# Side-chain swaps in a nanobody against an S23 ribosomal protein

The target is an S23 ribosomal protein from Odoribacteraceae, possibly a single domain of it.

Target sequence: MGDDVNLSGWRLWKEARHLVQEIFRYIPDVKANSVYIQMRRAALQLLCSVSESRLAASRRQAIVLLDDALQICAELRHMLRIYRCYRYIPNEVSRELDVLCQKLYPALEQEIQRLSMGFGRLYPEKPEEKGTEDSDLVKGKE

Starting nanobody, numbered sequentially along the chain: QVQLVESGGGLVQAEGSLRLSCLVSGDIFSFISMGWYRQAPGKQREFVARIILEDIIAYADSVRGRFTISKDNSKKTLYLQMGSLQPEDTAVYYCRLLRGGNYWGQGTQVTVSS

Computed backbone of the complex, before any changes:
């Protein structure tokens, strides 16, 4: 129930997981082709970075993790182009997977932008070692 | 068509300094992040430093405090100021630009002699 307040980040994770599931469905583990191994590994790393960003200790750390995911998403699109060029998968499979990447990429950018604009009260502001009052801490506004 | 050209590498003695530059050419106006990576012989390419948007900077632990990343948007140039260089910093250094896709330079060799 507490996670409902992070609905946009939750949707982002579902999109990343869906991309990984579809990559593993269409890009089989073929031992003789290191591009397949790299693509599957990259997909998992993307999902890990997105997952860790939700649990990051600071807004800055979350942005760095999402930037990692953004880089991997761009790399996956490049790998799909190569795989299509060498005819390792049908054109329509490459396009379907690329559509998922095209949806995920701007979603990652949007979350980075949201965090950078100061929606970062998700971590403690700064220590209150300097004797800040704590009675009635704040009833609201000034 | 985006091109990244690194320069400023070379041979330097331990504890020395170098400044790397990465000139971005082509019709690029905006990008999400830029960074530096390096690859030593026999090792995987590793992250060194990045700037995300305009003001979020991250460093690998191994270079924090010794290296400084910066950029000049008017010159379309990314910089890496490297100080207190050690033989372990010997590698080919690559510039990276993230804008809808990953763009990499061809690399510049940095060799730190003991």
């Amino acid at each position: 129930m507490g996670d409902d307040v992070n609905l946009s980040g939750w949707r982002l994770w579902k999109e990343a997981r869906h991309l990984v599931q579809e990559i593993f469905r269409y890009i089989p583990d073929v031992k003789a082709n290191s591009v397949y191994i790299q693509m599957r590994r990259a997909a998992l790393q993307l999902l890990c970075s997105v997952s860790e960003s939700r649990l990051a200790a600071s807004r800055r750390q979350a942005i760095v993790l999402l930037d990692d995911a953004l880089q991997i998403c761009a790399e996956l699109r490049h790998m799909l182009r190569i795989y299509r060029c060498y005819r390792y998968i049908p054109n329509e499979v490459s396009r379907e997977l690329d559509v998922l990447c095209q949806k995920l990429y701007p979603a990652l950018e949007q979350e980075i932008q949201r965090l950078s604009m100061g929606f970062g009260r998700l971590y403690p502001e700064k220590p209150e070692e300097k004797g800040t009052e704590d009675s009635d801490l704040v009833k609201g506004k000034e | 068509q985006v091109q990244l050209v690194e320069s400023g590498g070379g041979l330097v003695q331990a504890e020395g300094s170098l400044r790397l530059s990465c000139l971005v050419s082509g019709d690029i106006f905006s990008f999400i992040s830029m960074g530096w990576y390096r690859q030593a012989p026999g090792k995987q390419r590793e992250f060194v430093a990045r700037i995300i948007l305009e003001d979020i900077i991250a460093y690998a632990d191994s270079v924090r405090g010794r290296f400084t990343i910066s950029k000049d948007n008017s010159k379309k140039t990314l910089y890496l100021q490297m100080g207190s260089l050690q033989p372990e910093d010997t590698a080919v250094y690559y510039c990276r630009l993230l804008r809808g896709g990953n763009y990499w330079g061809q690399g510049t060799q940095v060799t730190v002699s003991s």

Every structure here is computed, and every binding outcome is inferred from those structures rather than measured.

## 1. Asparagine 102 to aspartate

Swapping asparagine 102 to aspartate in the binder's CDR3 loop improves predicted binding. Asn102 hydrogen-bonds to the backbone of target Gln71, whereas Asp102 rests against target Ala74. The binder settles slightly differently: its Gly100 backbone trades a hydrogen bond to target Tyr105 for one to Glu109, and its Gly101 takes over Tyr105. The gain may come from this rearranged loop. The candidate becomes the template, the best design so far, on which the next swap is made.

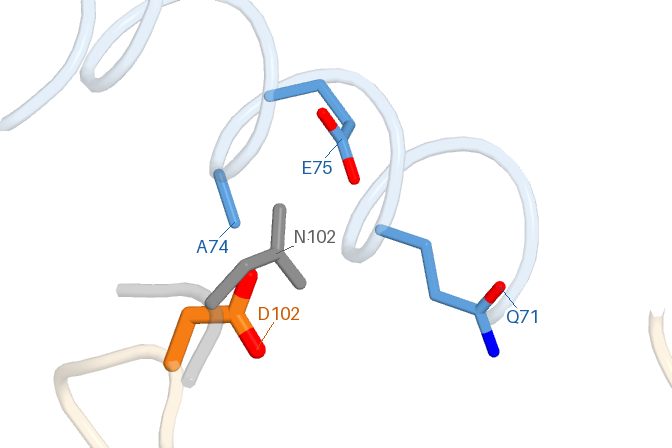
Asparagine 102 (old side chain, gray) to aspartate (new, orange), with target Gln71, Ala74 and Glu75 in blue. In every panel, a dashed line is a polar contact in that particular model; the text goes by what most predictions agree on, which may be fewer bonds.

## 2. Phenylalanine 29 to serine and alanine 58 to aspartate

With phenylalanine 29 to serine in CDR1 and alanine 58 to aspartate in CDR2, predicted binding is improved. Binder position 29 has no stable contact before or after. Ala58 has none either, but Asp58 grazes target Arg60 and Val64, bringing a negative charge near a positive one. That pairing may help, though neither swap can be credited alone. Both enter the template.

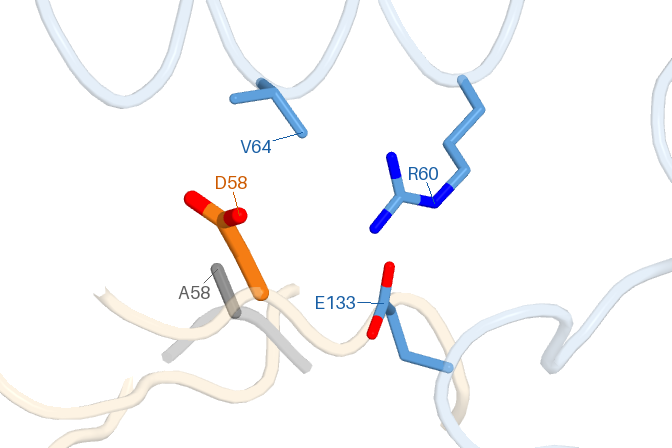
Alanine 58 to aspartate, with target Arg60, Val64 and Glu133.

## 3. Glycine 100 to threonine

Changing glycine 100 to threonine in CDR3 sharply reduces predicted binding. The template's Gly100 makes a backbone hydrogen bond to target Glu109, while the candidate cannot be placed reliably on the target. Glycine allows backbone shapes that other residues resist, and this loop may need one.

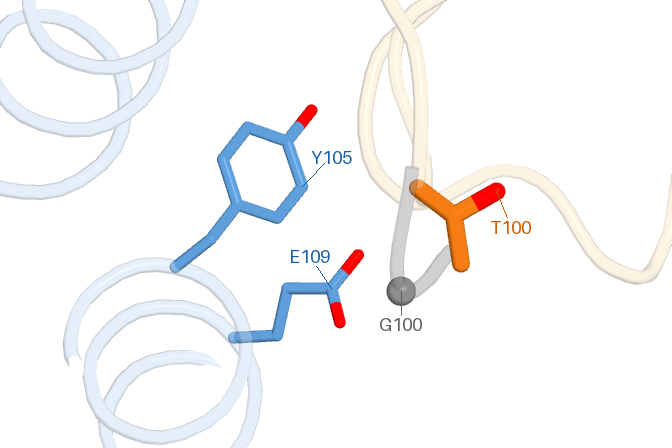
Glycine 100 to threonine, with target Tyr105 and Glu109.

## 4. Isoleucine 56 to aspartate

For isoleucine 56 to aspartate in CDR2, predicted binding is greatly reduced. The binder's Ile56 lies against target Ile63, a nonpolar pairing. Asp56 instead forms a salt bridge with target Arg60, and the binder docks differently. The new charge pair apparently cannot make up for the lost hydrophobic contact.

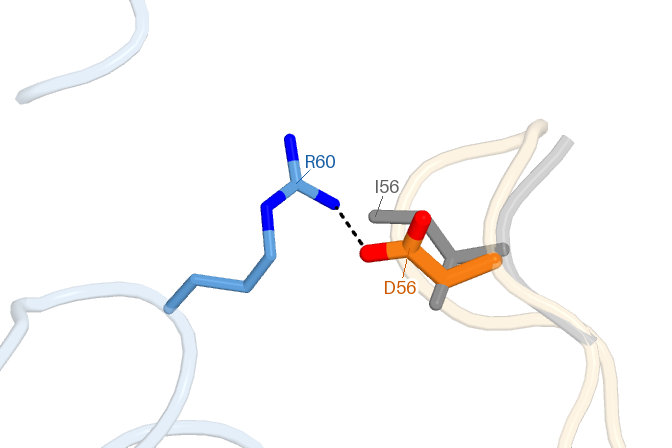
Isoleucine 56 to aspartate, with target Arg60.

## 5. Aspartate 58 to glutamate

Lengthening aspartate 58 to glutamate in CDR2 strongly reduces predicted binding. The binder's Asp58 lightly contacts target Arg60 and Val64. Glu58 ends up elsewhere, in a different binding arrangement, forming a salt bridge with target Arg40 but sitting near the like-charged target Asp29. The contacts do not explain why one extra methylene changes so much.

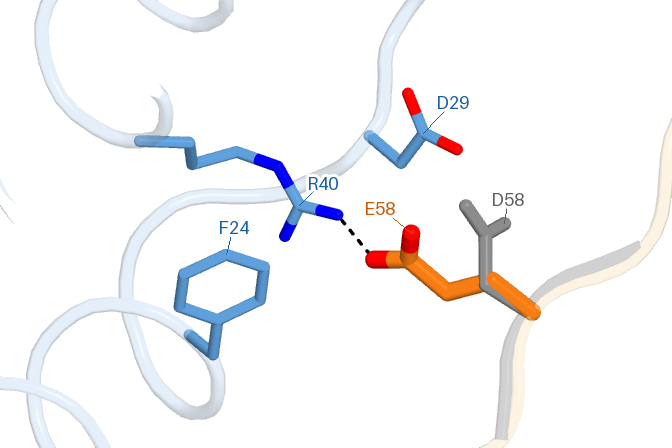
Aspartate 58 to glutamate, with target Phe24, Asp29 and Arg40.

## 6. Isoleucine 52 to histidine

The swap of isoleucine 52 to histidine in CDR2 leaves predicted binding much reduced. The binder's Ile52 nestles against target Ile63, Val64 and Asp67. His52 keeps the last two and hydrogen-bonds to Asp67, but loses Ile63. Binder Arg50, Glu54 and Ile56 gain contacts with target Gln71, Ser116 and Arg60, respectively. Even so, a polar ring seems a poor replacement for an aliphatic side chain on this nonpolar patch.

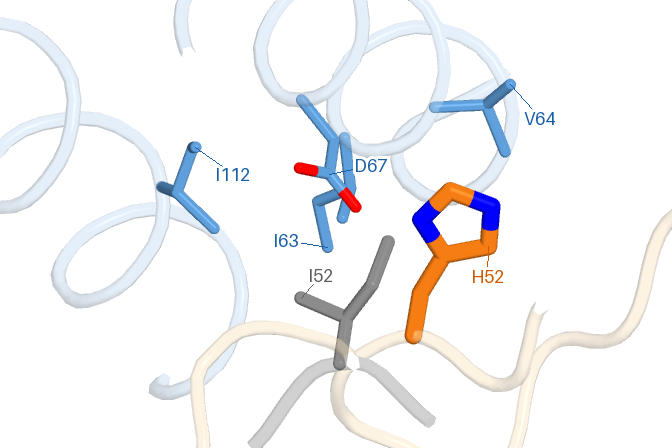
Isoleucine 52 to histidine, with target Ile63, Val64, Asp67 and Ile112.

## 7. Leucine 53 to valine

Shortening leucine 53 to valine in CDR2 improves predicted binding. The binder's Leu53 contacts target Ile112 and Gln113, whereas Val53 meets Ser116, further along the same helix. Across the interface, binder Arg96 gains a salt bridge with target Glu75. The smaller side chain may let the binder seat itself better. Val53 is carried into the template.

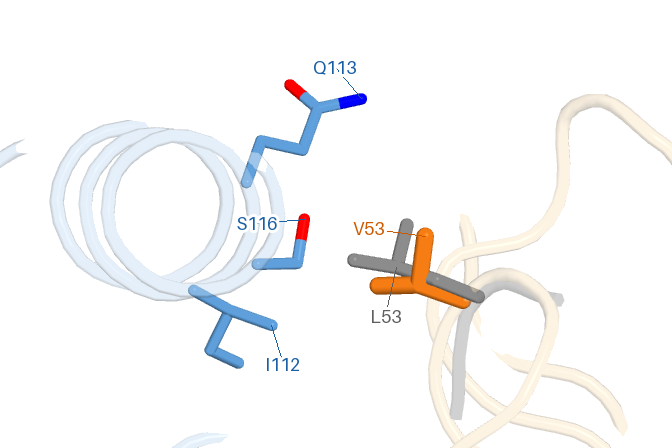
Leucine 53 to valine, with target Ile112, Gln113 and Ser116.

## 8. Leucine 98 to isoleucine

When CDR3 takes the swap leucine 98 to isoleucine, predicted binding is reduced. The binder's Leu98 lies across target Leu70 and Gln71. Ile98 keeps Leu70 but exchanges Gln71 for Tyr105, and the salt bridge from binder Arg96 to target Glu75 disappears. The two side chains are isomers, so the position of the branch probably matters.

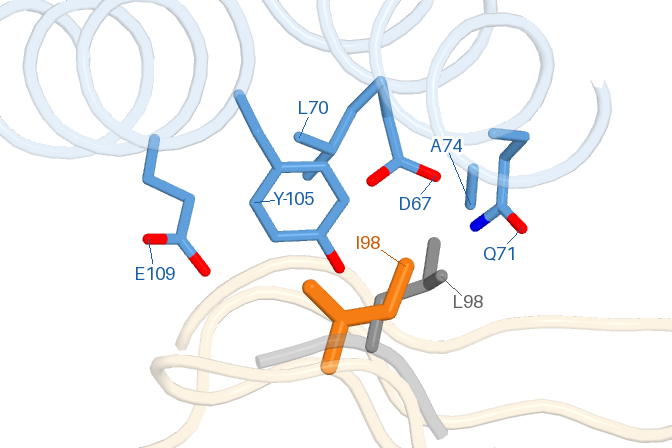
Leucine 98 to isoleucine, with target Leu70, Gln71, Ala74 and Tyr105.

## 9. Glycine 100 to phenylalanine

Changing glycine 100 to phenylalanine reduces predicted binding. The binder's backbone hydrogen bond to target Glu109 survives and the ring adds no contact, so the contacts alone do not account for the decline. Together with the larger loss for threonine, it suggests that this part of CDR3 prefers glycine's flexibility.

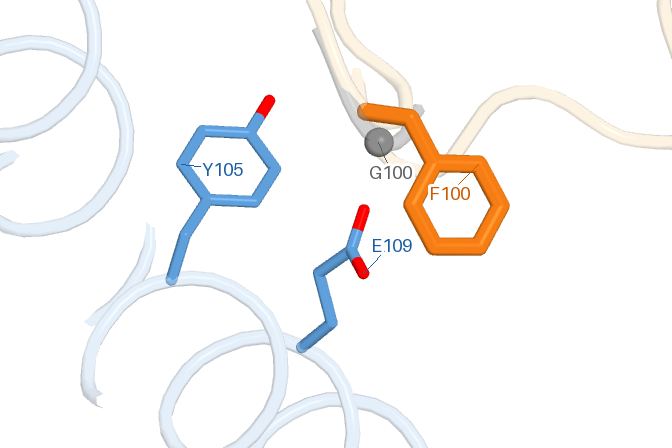
Glycine 100 to phenylalanine, with target Tyr105 and Glu109.

## 10. Aspartate 58 to glycine

With aspartate 58 to glycine, predicted binding is reduced. In the current template, Asp58 forms a salt bridge with target Arg60, while Gly58 makes no lasting contact. The binder moves, and its Arg96 loses both a hydrogen bond to target Gln71 and the salt bridge with Glu75. Since glutamate also fares poorly, aspartate's charge and length may both help position the binder.

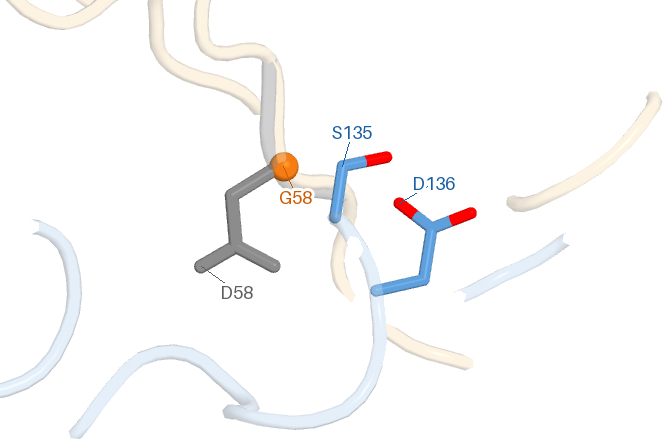
Aspartate 58 to glycine, with target Ser135 and Asp136.

## 11. Arginine 50 to tyrosine and valine 53 to tyrosine

Combining arginine 50 to tyrosine with valine 53 to tyrosine, both in CDR2, sharply reduces predicted binding. The template's Arg50 forms salt bridges with target Asp67 and Asp68, and its Val53 touches target Ser116. No dependable arrangement emerges for the candidate. The lost charge, the added bulk or both could be responsible.

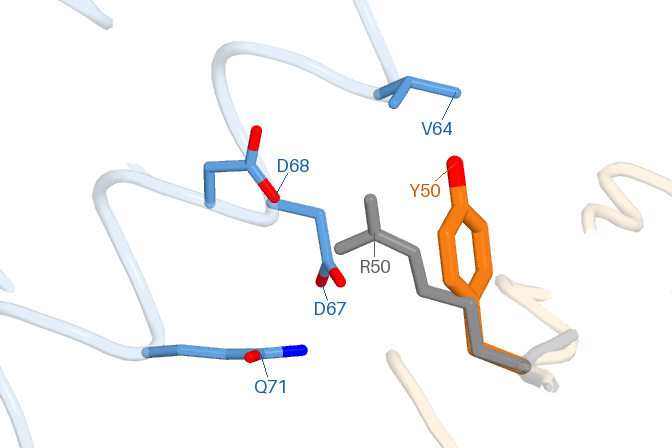
Arginine 50 to tyrosine, with target Val64, Asp67, Asp68 and Gln71.

## 12. Aspartate 102 to leucine

After aspartate 102 to leucine in CDR3, predicted binding is essentially unchanged. The binder's Asp102 touches target Ala74, whereas Leu102 leans on Gln71. The binder repositions, and its Arg96 packs less against target Gln71 and switches its salt bridge from Glu75 to Asp67. A negative charge at position 102 therefore seems dispensable. The template keeps aspartate.

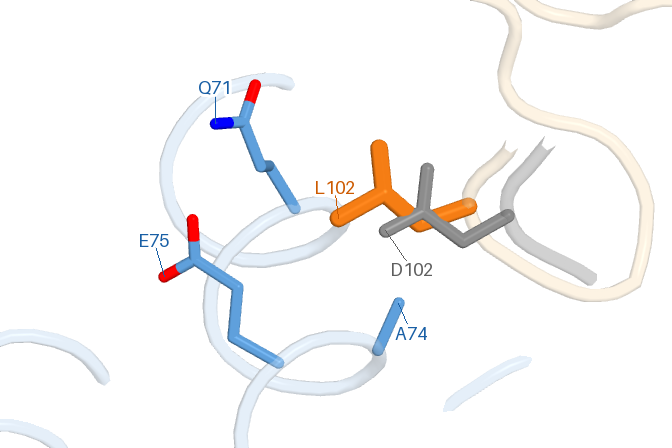
Aspartate 102 to leucine, with target Gln71, Ala74 and Glu75.

## 13. Isoleucine 32 to histidine and aspartate 58 to leucine

Together, isoleucine 32 to histidine in CDR1 and aspartate 58 to leucine in CDR2 greatly reduce predicted binding. The binder's Ile32 spans two target helices, contacting Leu70, Glu109, Ile112 and Gln113, of which His32 retains only Glu109. Leu58 replaces the salt bridge to target Arg60 with contacts to Val64 and Leu137, and the binder is displaced. Either the lost nonpolar packing or the lost charge pair could drive the decline.

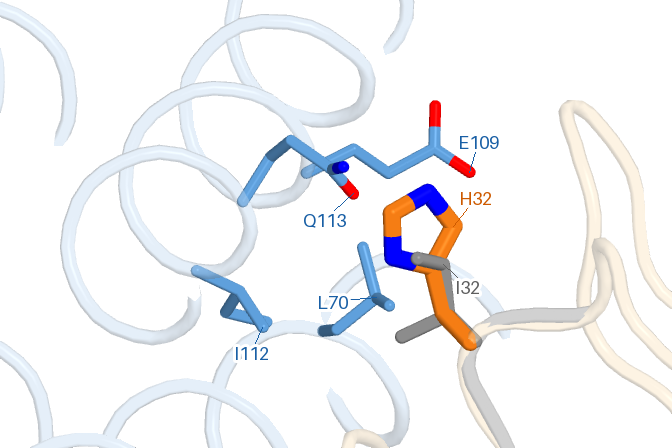
Isoleucine 32 to histidine, with target Leu70, Glu109, Ile112 and Gln113.

## 14. Aspartate 102 to glutamate

Extending aspartate 102 to glutamate leaves predicted binding about the same. The binder's Glu102 keeps the contact with target Ala74 and adds a hydrogen bond to Gln71, but approaches the like-charged Glu75. The binder adjusts, and its Arg96 again pairs with target Asp67 instead of Glu75. Gains and losses may cancel, and Asp102 stays in the template.

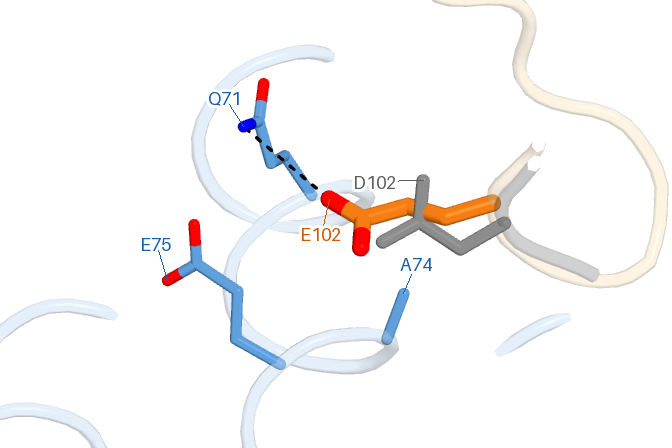
Aspartate 102 to glutamate, with target Gln71, Ala74 and Glu75.

## 15. Arginine 50 to lysine and isoleucine 57 to lysine

The CDR2 pair of arginine 50 to lysine and isoleucine 57 to lysine reduces predicted binding. The binder's Lys50 preserves the salt bridges with target Asp67 and Asp68 and also presses against Asp67. Lys57 keeps the hydrogen bond to target Arg60, which uses the binder's backbone. The visible loss is the more distant bridge from binder Arg96 to target Glu75, and this candidate cannot show which swap causes it.

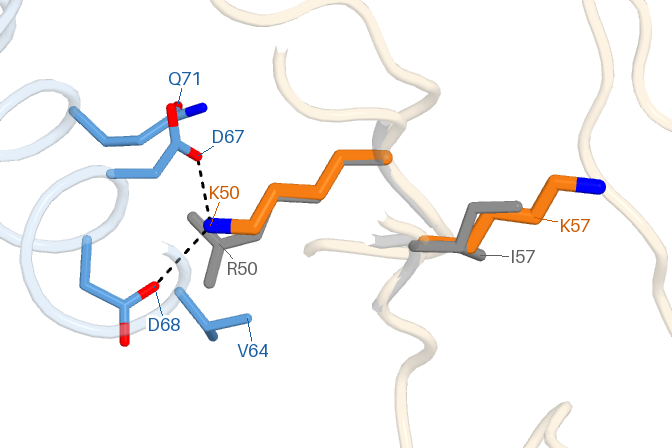
Arginine 50 to lysine and isoleucine 57 to lysine, with target Val64, Asp67, Asp68 and Gln71.

## 16. Serine 33 to threonine and arginine 96 to lysine

With serine 33 to threonine in CDR1 and arginine 96 to lysine in CDR3, predicted binding is reduced. The binder's Thr33 keeps serine's hydrogen bond to target Asp67 and adds packing there. Lys96 still hydrogen-bonds to target Gln71, but lacks arginine's packing against it and the bridge to Glu75. As the binder moves, its Ile32 leaves target Leu70, while its Arg50 presses against target Asp67 and its Asp102 hydrogen-bonds to target His78. Lysine's shorter reach or threonine's extra methyl could be the cause.

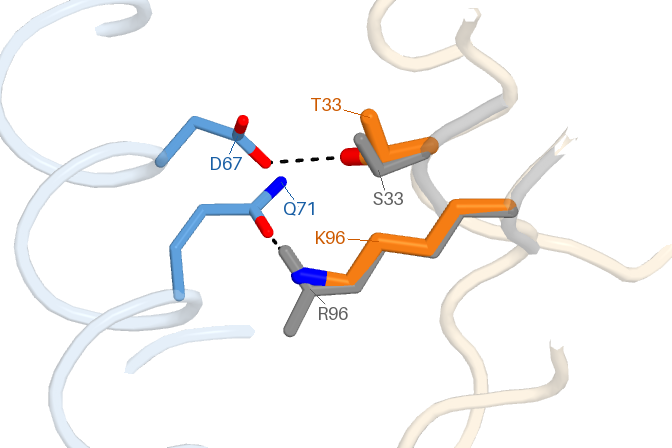
Serine 33 to threonine and arginine 96 to lysine, with target Asp67 and Gln71.

## 17. Isoleucine 56 to serine

Swapping isoleucine 56 to serine in CDR2 reduces predicted binding. Where the binder's Ile56 sits against target Ile63, Ser56 only brushes Arg60 and Ile63. The binder slips, and its Arg96 loses target Glu75. As with aspartate, a small polar side chain seems unable to cover this hydrophobic spot.

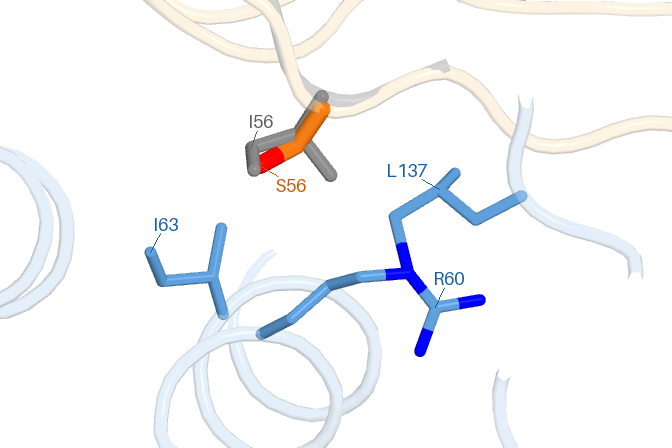
Isoleucine 56 to serine, with target Arg60, Ile63 and Leu137.

## 18. Arginine 50 to lysine

Made alone, arginine 50 to lysine reduces predicted binding. The binder's Lys50 again bridges target Asp67 and Asp68 and lies against Asp67, while binder Arg96 again loses target Glu75. This swap is thus enough to reproduce the decline of candidate 15. Arginine's broad, flat guanidinium group may hold the two aspartates in a geometry that lysine cannot match.

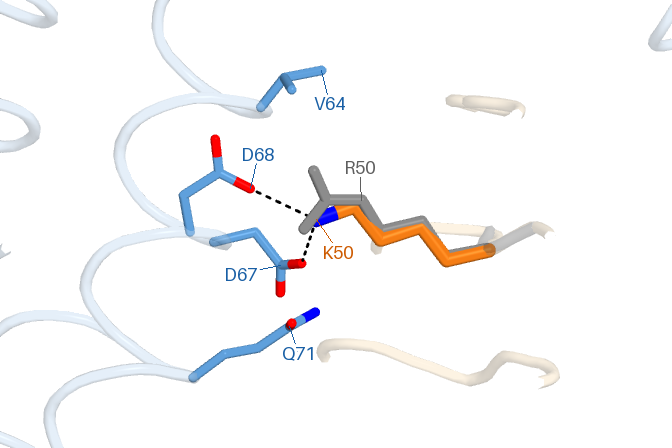
Arginine 50 to lysine, with target Val64, Asp67, Asp68 and Gln71.

## The final design

The best design is candidate 7, carrying phenylalanine 29 to serine, leucine 53 to valine, alanine 58 to aspartate and asparagine 102 to aspartate. Its predicted binding is greatly improved over the start, and its interface is modelled with confidence.

Final sequence: QVQLVESGGGLVQAEGSLRLSCLVSGDISSFISMGWYRQAPGKQREFVARIIVEDIIDYADSVRGRFTISKDNSKKTLYLQMGSLQPEDTAVYYCRLLRGGDYWGQGTQVTVSS

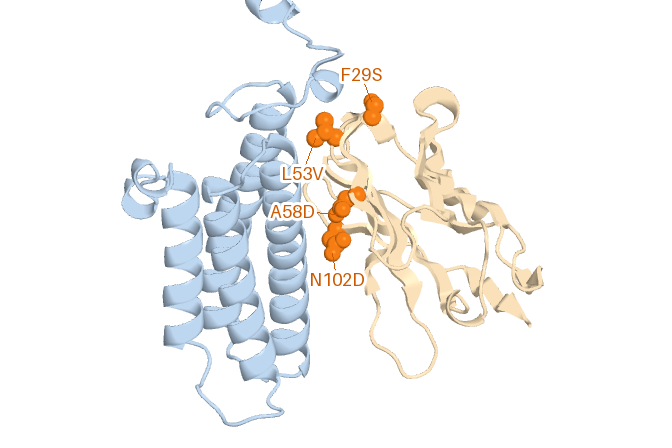
The whole final complex, with the target in pale blue, the binder in pale orange and the side chains that differ from the start as orange spheres.

## What the target wants

The predictions favor nonpolar packing combined with well-placed charges on the target's helices. Binder Ile52 and Ile56 cover the patch around target Ile63, while binder Ile32 and Leu98 meet target Leu70. These positions appear to want aliphatic side chains, though Ile32 is only ever swapped in a pair. At binder position 53, valine is preferred to leucine.

Among the charges, the predictions favor binder Arg50 against target Asp67 and Asp68, and binder Asp58 against target Arg60. Binder Arg96 engages target Gln71 and Glu75. Its bridge to Glu75 vanishes in several poorer candidates but also in two unchanged ones, where Asp67 substitutes. Hydrogen bonds complete the interface, from binder Ser33 and framework Tyr37 to target Asp67 and Gln71, and from the backbones of binder Ile57, Gly100 and Gly101 to target Arg60, Glu109 and Tyr105. Binder position 102 accepts aspartate, glutamate or leucine.

The predictions disfavor polar replacements at binder positions 52 and 56, and added side chains at Gly100. They also warn against assuming that conservative swaps are safe: lysine at 50, glutamate at 58 and isoleucine at 98 each reduce predicted binding.